The target is a tautomerase from Pseudomonadota, with the sequence: MIVIYGIKEHLNPIKAQLSEVIHGCMQAVLGMPEDKRAHRFIPMDAEDFYYPGGRTPAYTAIEINMMQGRAPETQKALIKELFNRIESVVGISPVDIEVTIKEQPAHCWGFRGMTGDEARDLKYSVNV

The starting design is a 63-residue minibinder: SKARLSEEDFQKYQEQFLMFVFDGGPDPEESDVKAVASIVEKDTGSPELAEQFAEWLREAFLR

Backbone model:
């Protein structure tokens, strides 16, 4: 699940294209299914969005929430793919992109009334 | 004899399935099953092991 922050005047016109590019990176690097896109855009007023010096109002922050267990090299490849494709397709320079991967263990996830560790601990003989 | 995933491989592919589920919105879908089954087939060279695992996932999570 991915949250994307930026100044609304810059983010809103590009968010559909940016969502497509981000999901394309998830597919290419992680093998995510095409329909497994959970993106949340947070367009912000300029006075609420502080960014580091030497950047522009196009500055965009991307938070990637992931289950623990992927190799560090895979996560690095995802980050590099994001910088590359966002620049080439959307036109935002890497110096205006912030990417953070936030890993969570299985017990921090929930679906259908169970925790992710409960789902991970299911054995085929229990449910069939 | 009929081949089966080892306990270690079963656990590995179950975790890969949950990574797809949680990273892409936390409700399991047929596309999650197909994605991990494709990985099983690629890794093992066995369509039979991939389908066996896919059917287990469908029964366990998609009912």
């Amino acid at each position: 699940m991915i949250v994307i922050y930026g100044i609304k005047e810059h983010l809103n016109p590009i968010k559909a294209q940016l969502s497509e590019v981000i999901h394309g990176c998830m597919q290419a690097v992680l093998g995510m299914p095409e329909d497994k896109r959970a993106h949340r855009f947070i367009p912000m007023d300029a006075e609420d969005f502080y960014y580091p010096g030497g950047r522009t109002p196009a500055y965009t922050a991307i938070e990637i929430n992931m289950m623990q267990g992927r190799a560090p090299e895979t996560q690095k490849a995802l980050i590099k793919e994001l910088f590359n494709r966002i620049e080439s397709v959307v036109g935002i320079s890497p110096v205006d992109i912030e990417v953070t991967i936030k890993e969570q263990p299985a017990h921090c996830w929930g679906f259908r009334g169970m925790t992710g560790d409960e789902a991970r601990d299911l054995k085929y003989s229990v449910n069939v | 004899s009929k081949a089966r995933l080892s306990e270690e491989d079963f656990q590995k592919y179950q975790e890969q399935f949950l990574m797809f589920v949680f990273d892409g919105g936390p409700d399991p879908e047929e596309s999650d099953v197909k994605a991990v089954a494709s990985i099983v087939e690629k890794d093992t060279g066995s369509p039979e092991l991939a389908e066996q695992f896919a059917e287990w996932l469908r029964e366990a999570f998609l009912r």

The site centres on a nonpolar patch formed by target M67, W109, F111 and A119, near the N-terminal M1 and R70. It is flanked by the target's G31 to A38 loop and its tail, L122 to V126. The binder lays helix 1 across the middle, sets the following loop and helix 2 by target K36, and reaches the tail with helix 3. Every structure and outcome here reflects a prediction model's view of the interface, with nothing measured at the bench.

Trial 1 is G24->D/D27->E, and predicted affinity falls below that of the starting design. Binder G24 only grazes target M32 and K36 to A38, while binder D27 forms a salt bridge with target R112. The variant cannot be placed reliably, so there are no new contacts to read. There may be little room for a side chain at 24, though either swap could be responsible.

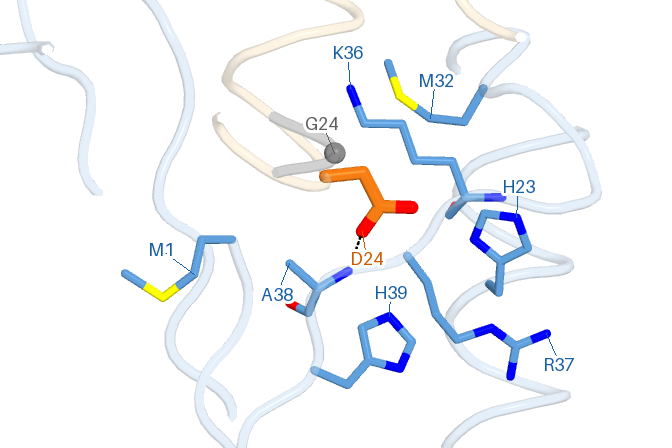
G24->D near target M32, K36, R37 and A38, with the old side chain gray, the new one orange and target residues blue. Only one of the repeated predictions is pictured each time, with dashes for its possible hydrogen bonds; the text goes by what most predictions agree on, which may be fewer bonds.

Trial 2, F20->D/G24->E, is modelled as a looser binder than the start. Binder F20 had rested against target G31, M32 and P33, and again no dependable pose emerges. Trading that ring for a carboxylate and adding another at 24 would plausibly cost both packing and the energy of stripping water from the charges.

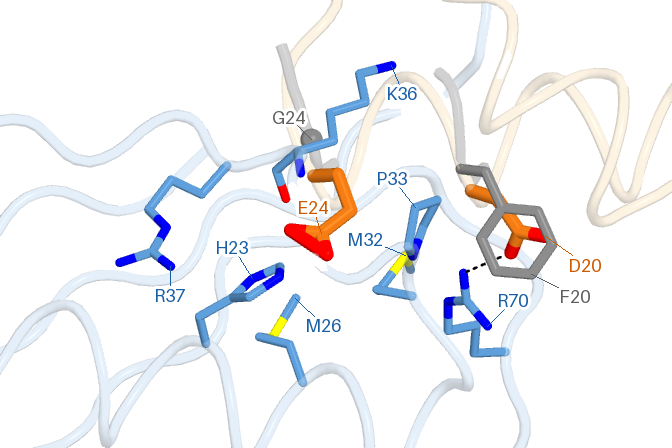
F20->D/G24->E beside target M32, P33, K36 and R70.

For trial 3, G24->W/W56->L, the computed call on binding is strongly unfavorable. The largest side chain replaces the glycine, and the indole that lay on target L122 and Y124 is removed. With the pose uncertain, crowding is only an inference, but all three variants that replace binder G24 have lost a well-defined complex.

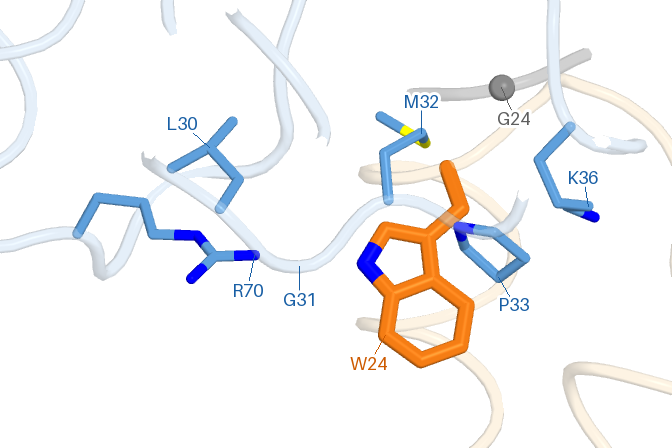
G24->W with target L30 to P33, K36 and R70.

Trial 4 brings F20->Y/A60->S, and the predicted verdict is a roughly equivalent binder, so the start is retained. The tyrosine keeps the packing on target G31 to P33 and adds hydrogen bonds to the backbone of target L30 and G31. Binder S60 just brushes target L122. The new bonds may do little more than replace bonds to water.

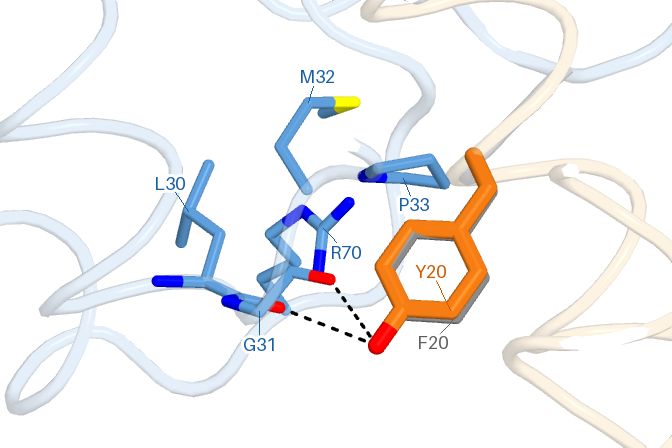
F20->Y against target L30, G31, M32 and P33.

In trial 5, F20->A/P26->V has an unfavorable predicted effect on binding. The valine reaches target W109, and the binder picks up contacts with target Y124 and V126. But alanine cannot cover target G31 to P33, and binder Q14 loses hydrogen bonds to the target backbone. The missing ring is a likely cost, although it is not tested alone.

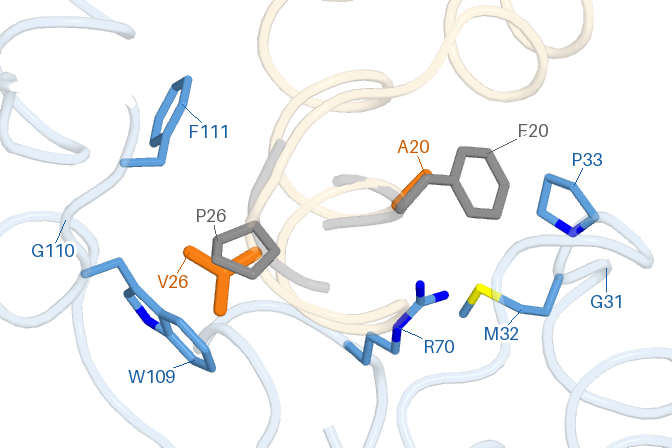
F20->A/P26->V with target G31 to P33 and W109 to F111.

Trial 6, L18->M/F22->A, leaves the modelled complex about as stable as before and is not kept. Binder M18 meets target M67, A119 and R120, as leucine did. Binder A22 loses target G116 but still touches M67, W109 and F111, and binder V21 now joins in on that last ring. This patch apparently does not require an aromatic at 22.

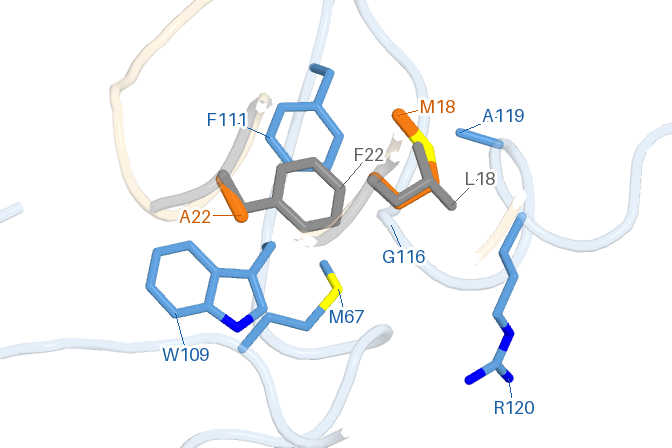
L18->M/F22->A among target M67, W109, F111, A119 and R120.

With P28->L/D32->V in trial 7, expected affinity stands below that of the start. Binder P28 sat against target F111 and R112, whereas leucine makes only glancing contact with target K36 and R112. Binder V32 still touches target K36 but cannot form the aspartate's salt bridge. Either loss could explain the drop.

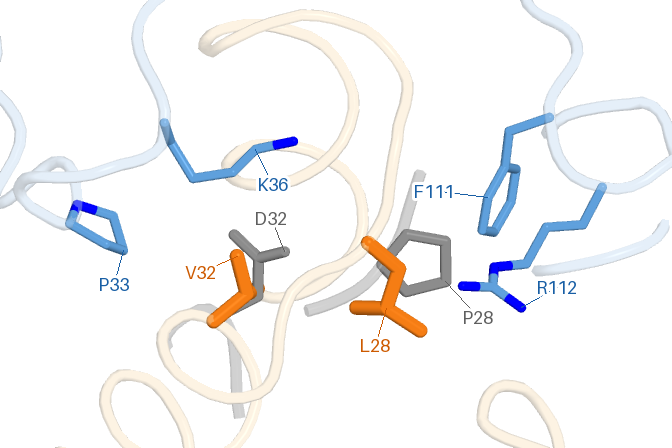
P28->L/D32->V near target P33, K36, F111 and R112.

Trial 8 tests L18->F/E59->A, which is predicted to bind about as tightly as the start and is set aside. The phenylalanine keeps target R120 but gives up M67 and A119, while binder position 59 has no lasting contact in either form. Binder Q14 loses some hydrogen bonds, perhaps offset by new packing of binder F22 on target A106 and binder P26 on target F111.

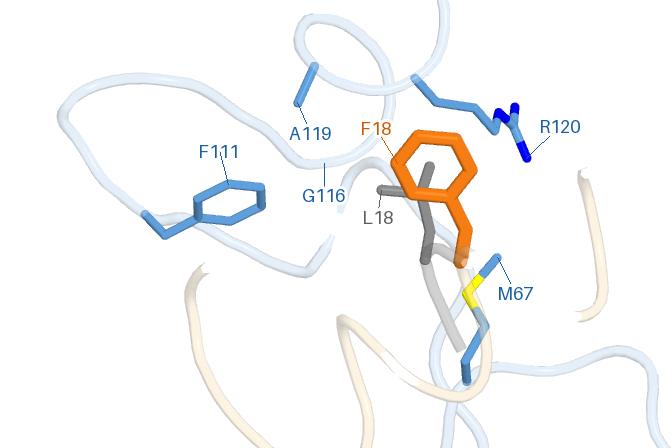
L18->F with target M67, F111, A119 and R120.

Trial 9 is F22->M/P28->V, and the computed call on binding is favorable. Methionine meets the same target residues as the ring did, M67, W109, F111 and G116, and its flexibility may let it fit them more comfortably. Valine preserves the packing on target F111 and R112 and adds a hydrogen bond from its backbone to that arginine. Binder V21 also gains target F111, and binder R4 and F53 engage target Y124. The credit cannot be divided, and both swaps pass into the best design so far.

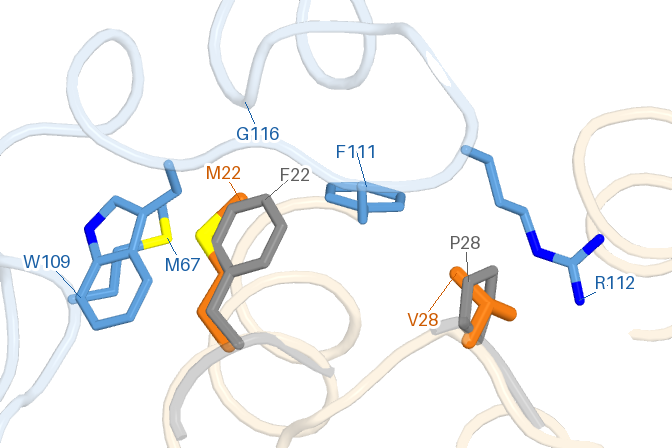
F22->M/P28->V against target M67, W109, F111, R112 and G116.

For Q14->L/F20->W in trial 10, the predicted verdict is a weaker binder than the best design so far. Leucine stays against target R120 but cannot make glutamine's hydrogen bonds to the backbone of target A119 and R120. Tryptophan still covers target G31 to P33 and bonds to the backbone of L30. Elsewhere, binder E15 loses a salt bridge to target R120 and binder M22 leaves target G116. The larger ring may shift the helix, but the contacts do not settle the cause.

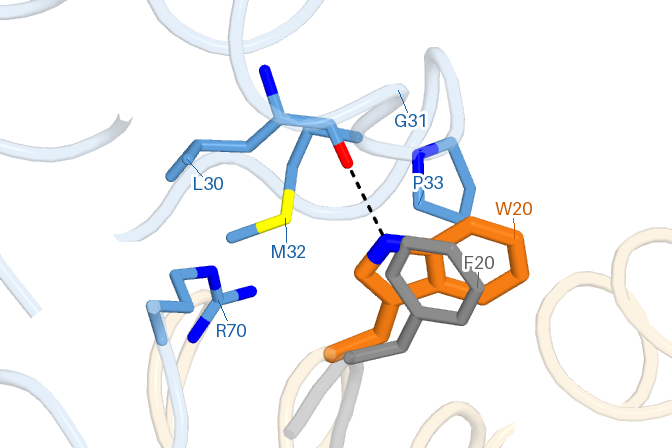
F20->W beside target L30 to P33 and R70.

Trial 11, Q14->E/D32->Q, has a strongly unfavorable effect on modelled binding, and no trustworthy pose remains. Glutamate lacks the amide that can donate hydrogen bonds to the carbonyls of target A119 and R120, and would face them with a negative charge. Glutamine at 32 removes the charge that paired with target K36. Both may contribute, and this is the second setback involving binder D32.

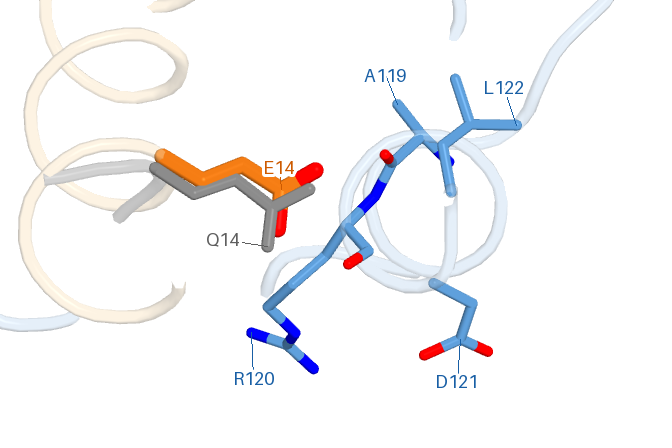
Q14->E next to target A119 to L122.

In trial 12, F10->V/W56->V leaves the predicted stability of the complex about unchanged, and neither swap is adopted. Both binder aromatics had lain on target K123 and Y124, with W56 also reaching target L122. Now binder V10 makes no steady contact and V56 holds only target Y124. Since so much packing goes at so little cost, these tail contacts appear secondary.

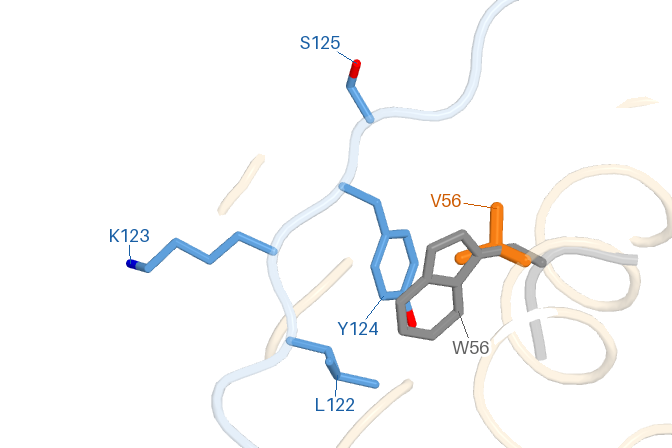
W56->V along target L122 to S125.

After D23->T/W56->Y in trial 13, computed affinity is below that of the best design so far. Threonine keeps the hydrogen bonds to the backbone of target M1 and M67 but loses the salt bridge to target R70, which pairs with binder E15 instead. Binder Y56 remains on the target's tail. Given that valine was tolerated at 56, the lost charge at 23 is the likelier cause.

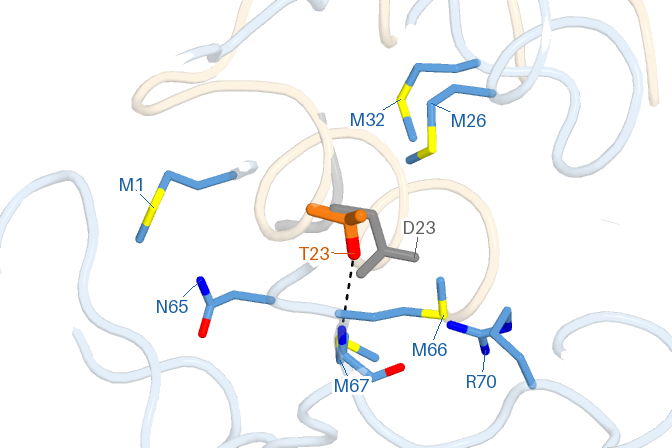
D23->T among target M1, M32, M66, M67 and R70.

Trial 14 combines Q14->L/M19->F, giving a binder predicted to be tighter than the best design so far. Phenylalanine lies on target M67, G69 and R70, as methionine did, and a flat, rigid ring may suit the backbone exposed around that glycine. Binder L14 again gives up its hydrogen bonds and simply leans on target R120. The same leucine appeared in trial 10, so the different outcomes probably come from its partner swaps, though its own effect is unknown. Both swaps are carried forward.

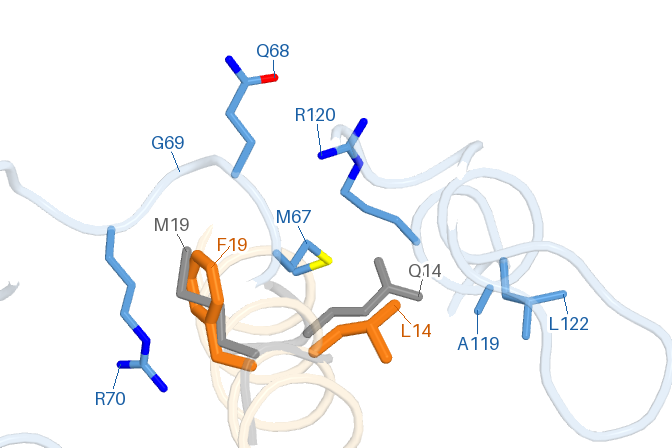
Q14->L/M19->F with target M67 to R70, A119 and R120.

For trial 15, G25->D/S31->A, the call on predicted binding is unfavorable. The new aspartate forms a salt bridge with target K36. The alanine also touches that lysine, but loses serine's hydrogen bond to target D35 and its packing on P33. Binder G24 switches its backbone hydrogen bond from target A38 to M1, suggesting a loop rearrangement that the extra ion pair does not repay.

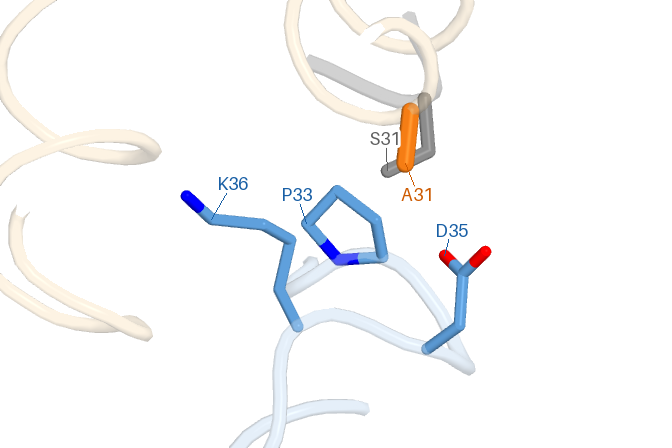
S31->A near target P33, D35 and K36.

Trial 16 is D27->W/E29->M, and the modelled verdict is an improved binder. Tryptophan forfeits the salt bridge to target R112, keeps its backbone hydrogen bond to target K36, and spreads over K36, R37 and A38. Methionine touches target D35 as well as K36. The long lysine and arginine side chains offer nonpolar surface, and removing an acid near target D35 may ease repulsion. Neither swap is isolated, and both enter the best design so far.

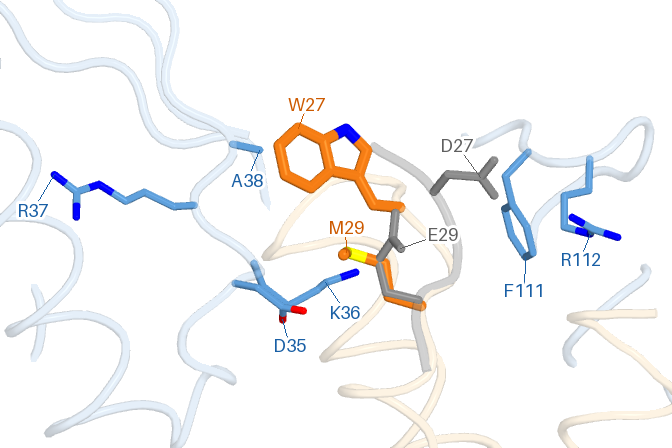
D27->W/E29->M with target D35 to A38, F111 and R112.

In trial 17, F20->L/G25->Y has an unfavorable expected effect on binding. Leucine touches only target M32, where phenylalanine also covered G31 and P33. Binder Y25 reaches target W109, but binder P26 loses that same contact and binder V28 comes off target R112. Reduced coverage at 20 fits the earlier trials, though replacing the loop glycine could also matter.

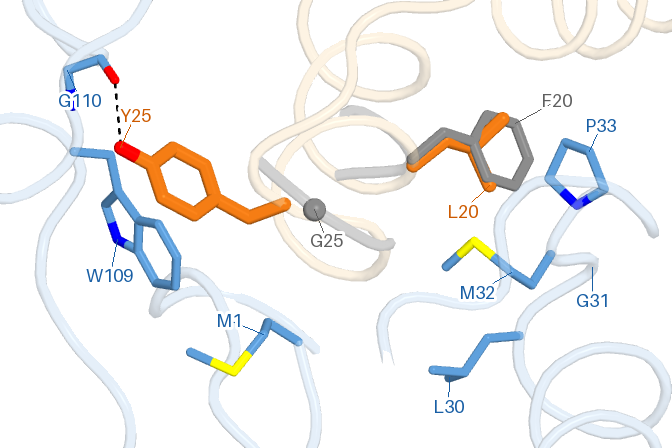
F20->L/G25->Y beside target G31 to P33, W109 and G110.

The best design overall comes from trial 16. It carries Q14->L/M19->F/F22->M/D27->W/P28->V/E29->M and is predicted to bind far better than the start: SKARLSEEDFQKYLEQFLFFVMDGGPWVMESDVKAVASIVEKDTGSPELAEQFAEWLREAFLR

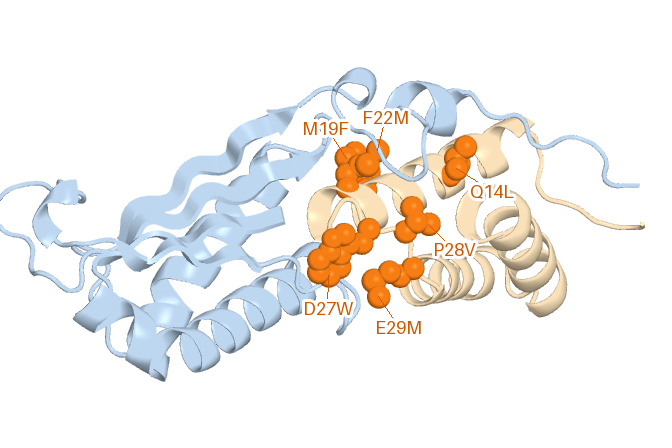
The final complex, with the target pale blue, the binder pale orange and the side chains that differ from the start as orange spheres.

The predictions favor a largely nonpolar face on binder helix 1, with a ring at 19 over target M67 to R70, phenylalanine or tyrosine at 20 over target G31 to P33, and methionine at 22 against target M67, W109 and F111. Binder positions 18 and 22 tolerate nonpolar side chains of different sizes, and 14 can do without its hydrogen bonds when it is leucine. In the binder's loop, they favor W27 and M29 along target D35 to A38, and a compact valine at 28 against target F111 and R112. The polar contacts to preserve are binder D23 with target R70, binder D32 with target K36, and probably binder S31 with target D35. Large aromatics at binder 10 and 56 seem optional.

The predictions disfavor replacing binder G24 or G25, putting a nonaromatic residue or possibly tryptophan at 20, placing an acid at 14, and neutralizing 23 or 32. Since the swaps all came in pairs, each of these preferences is an inference. Taken together, they point to close nonpolar packing around a few well-placed charges, with no assured gain from simply adding a hydrogen bond or salt bridge.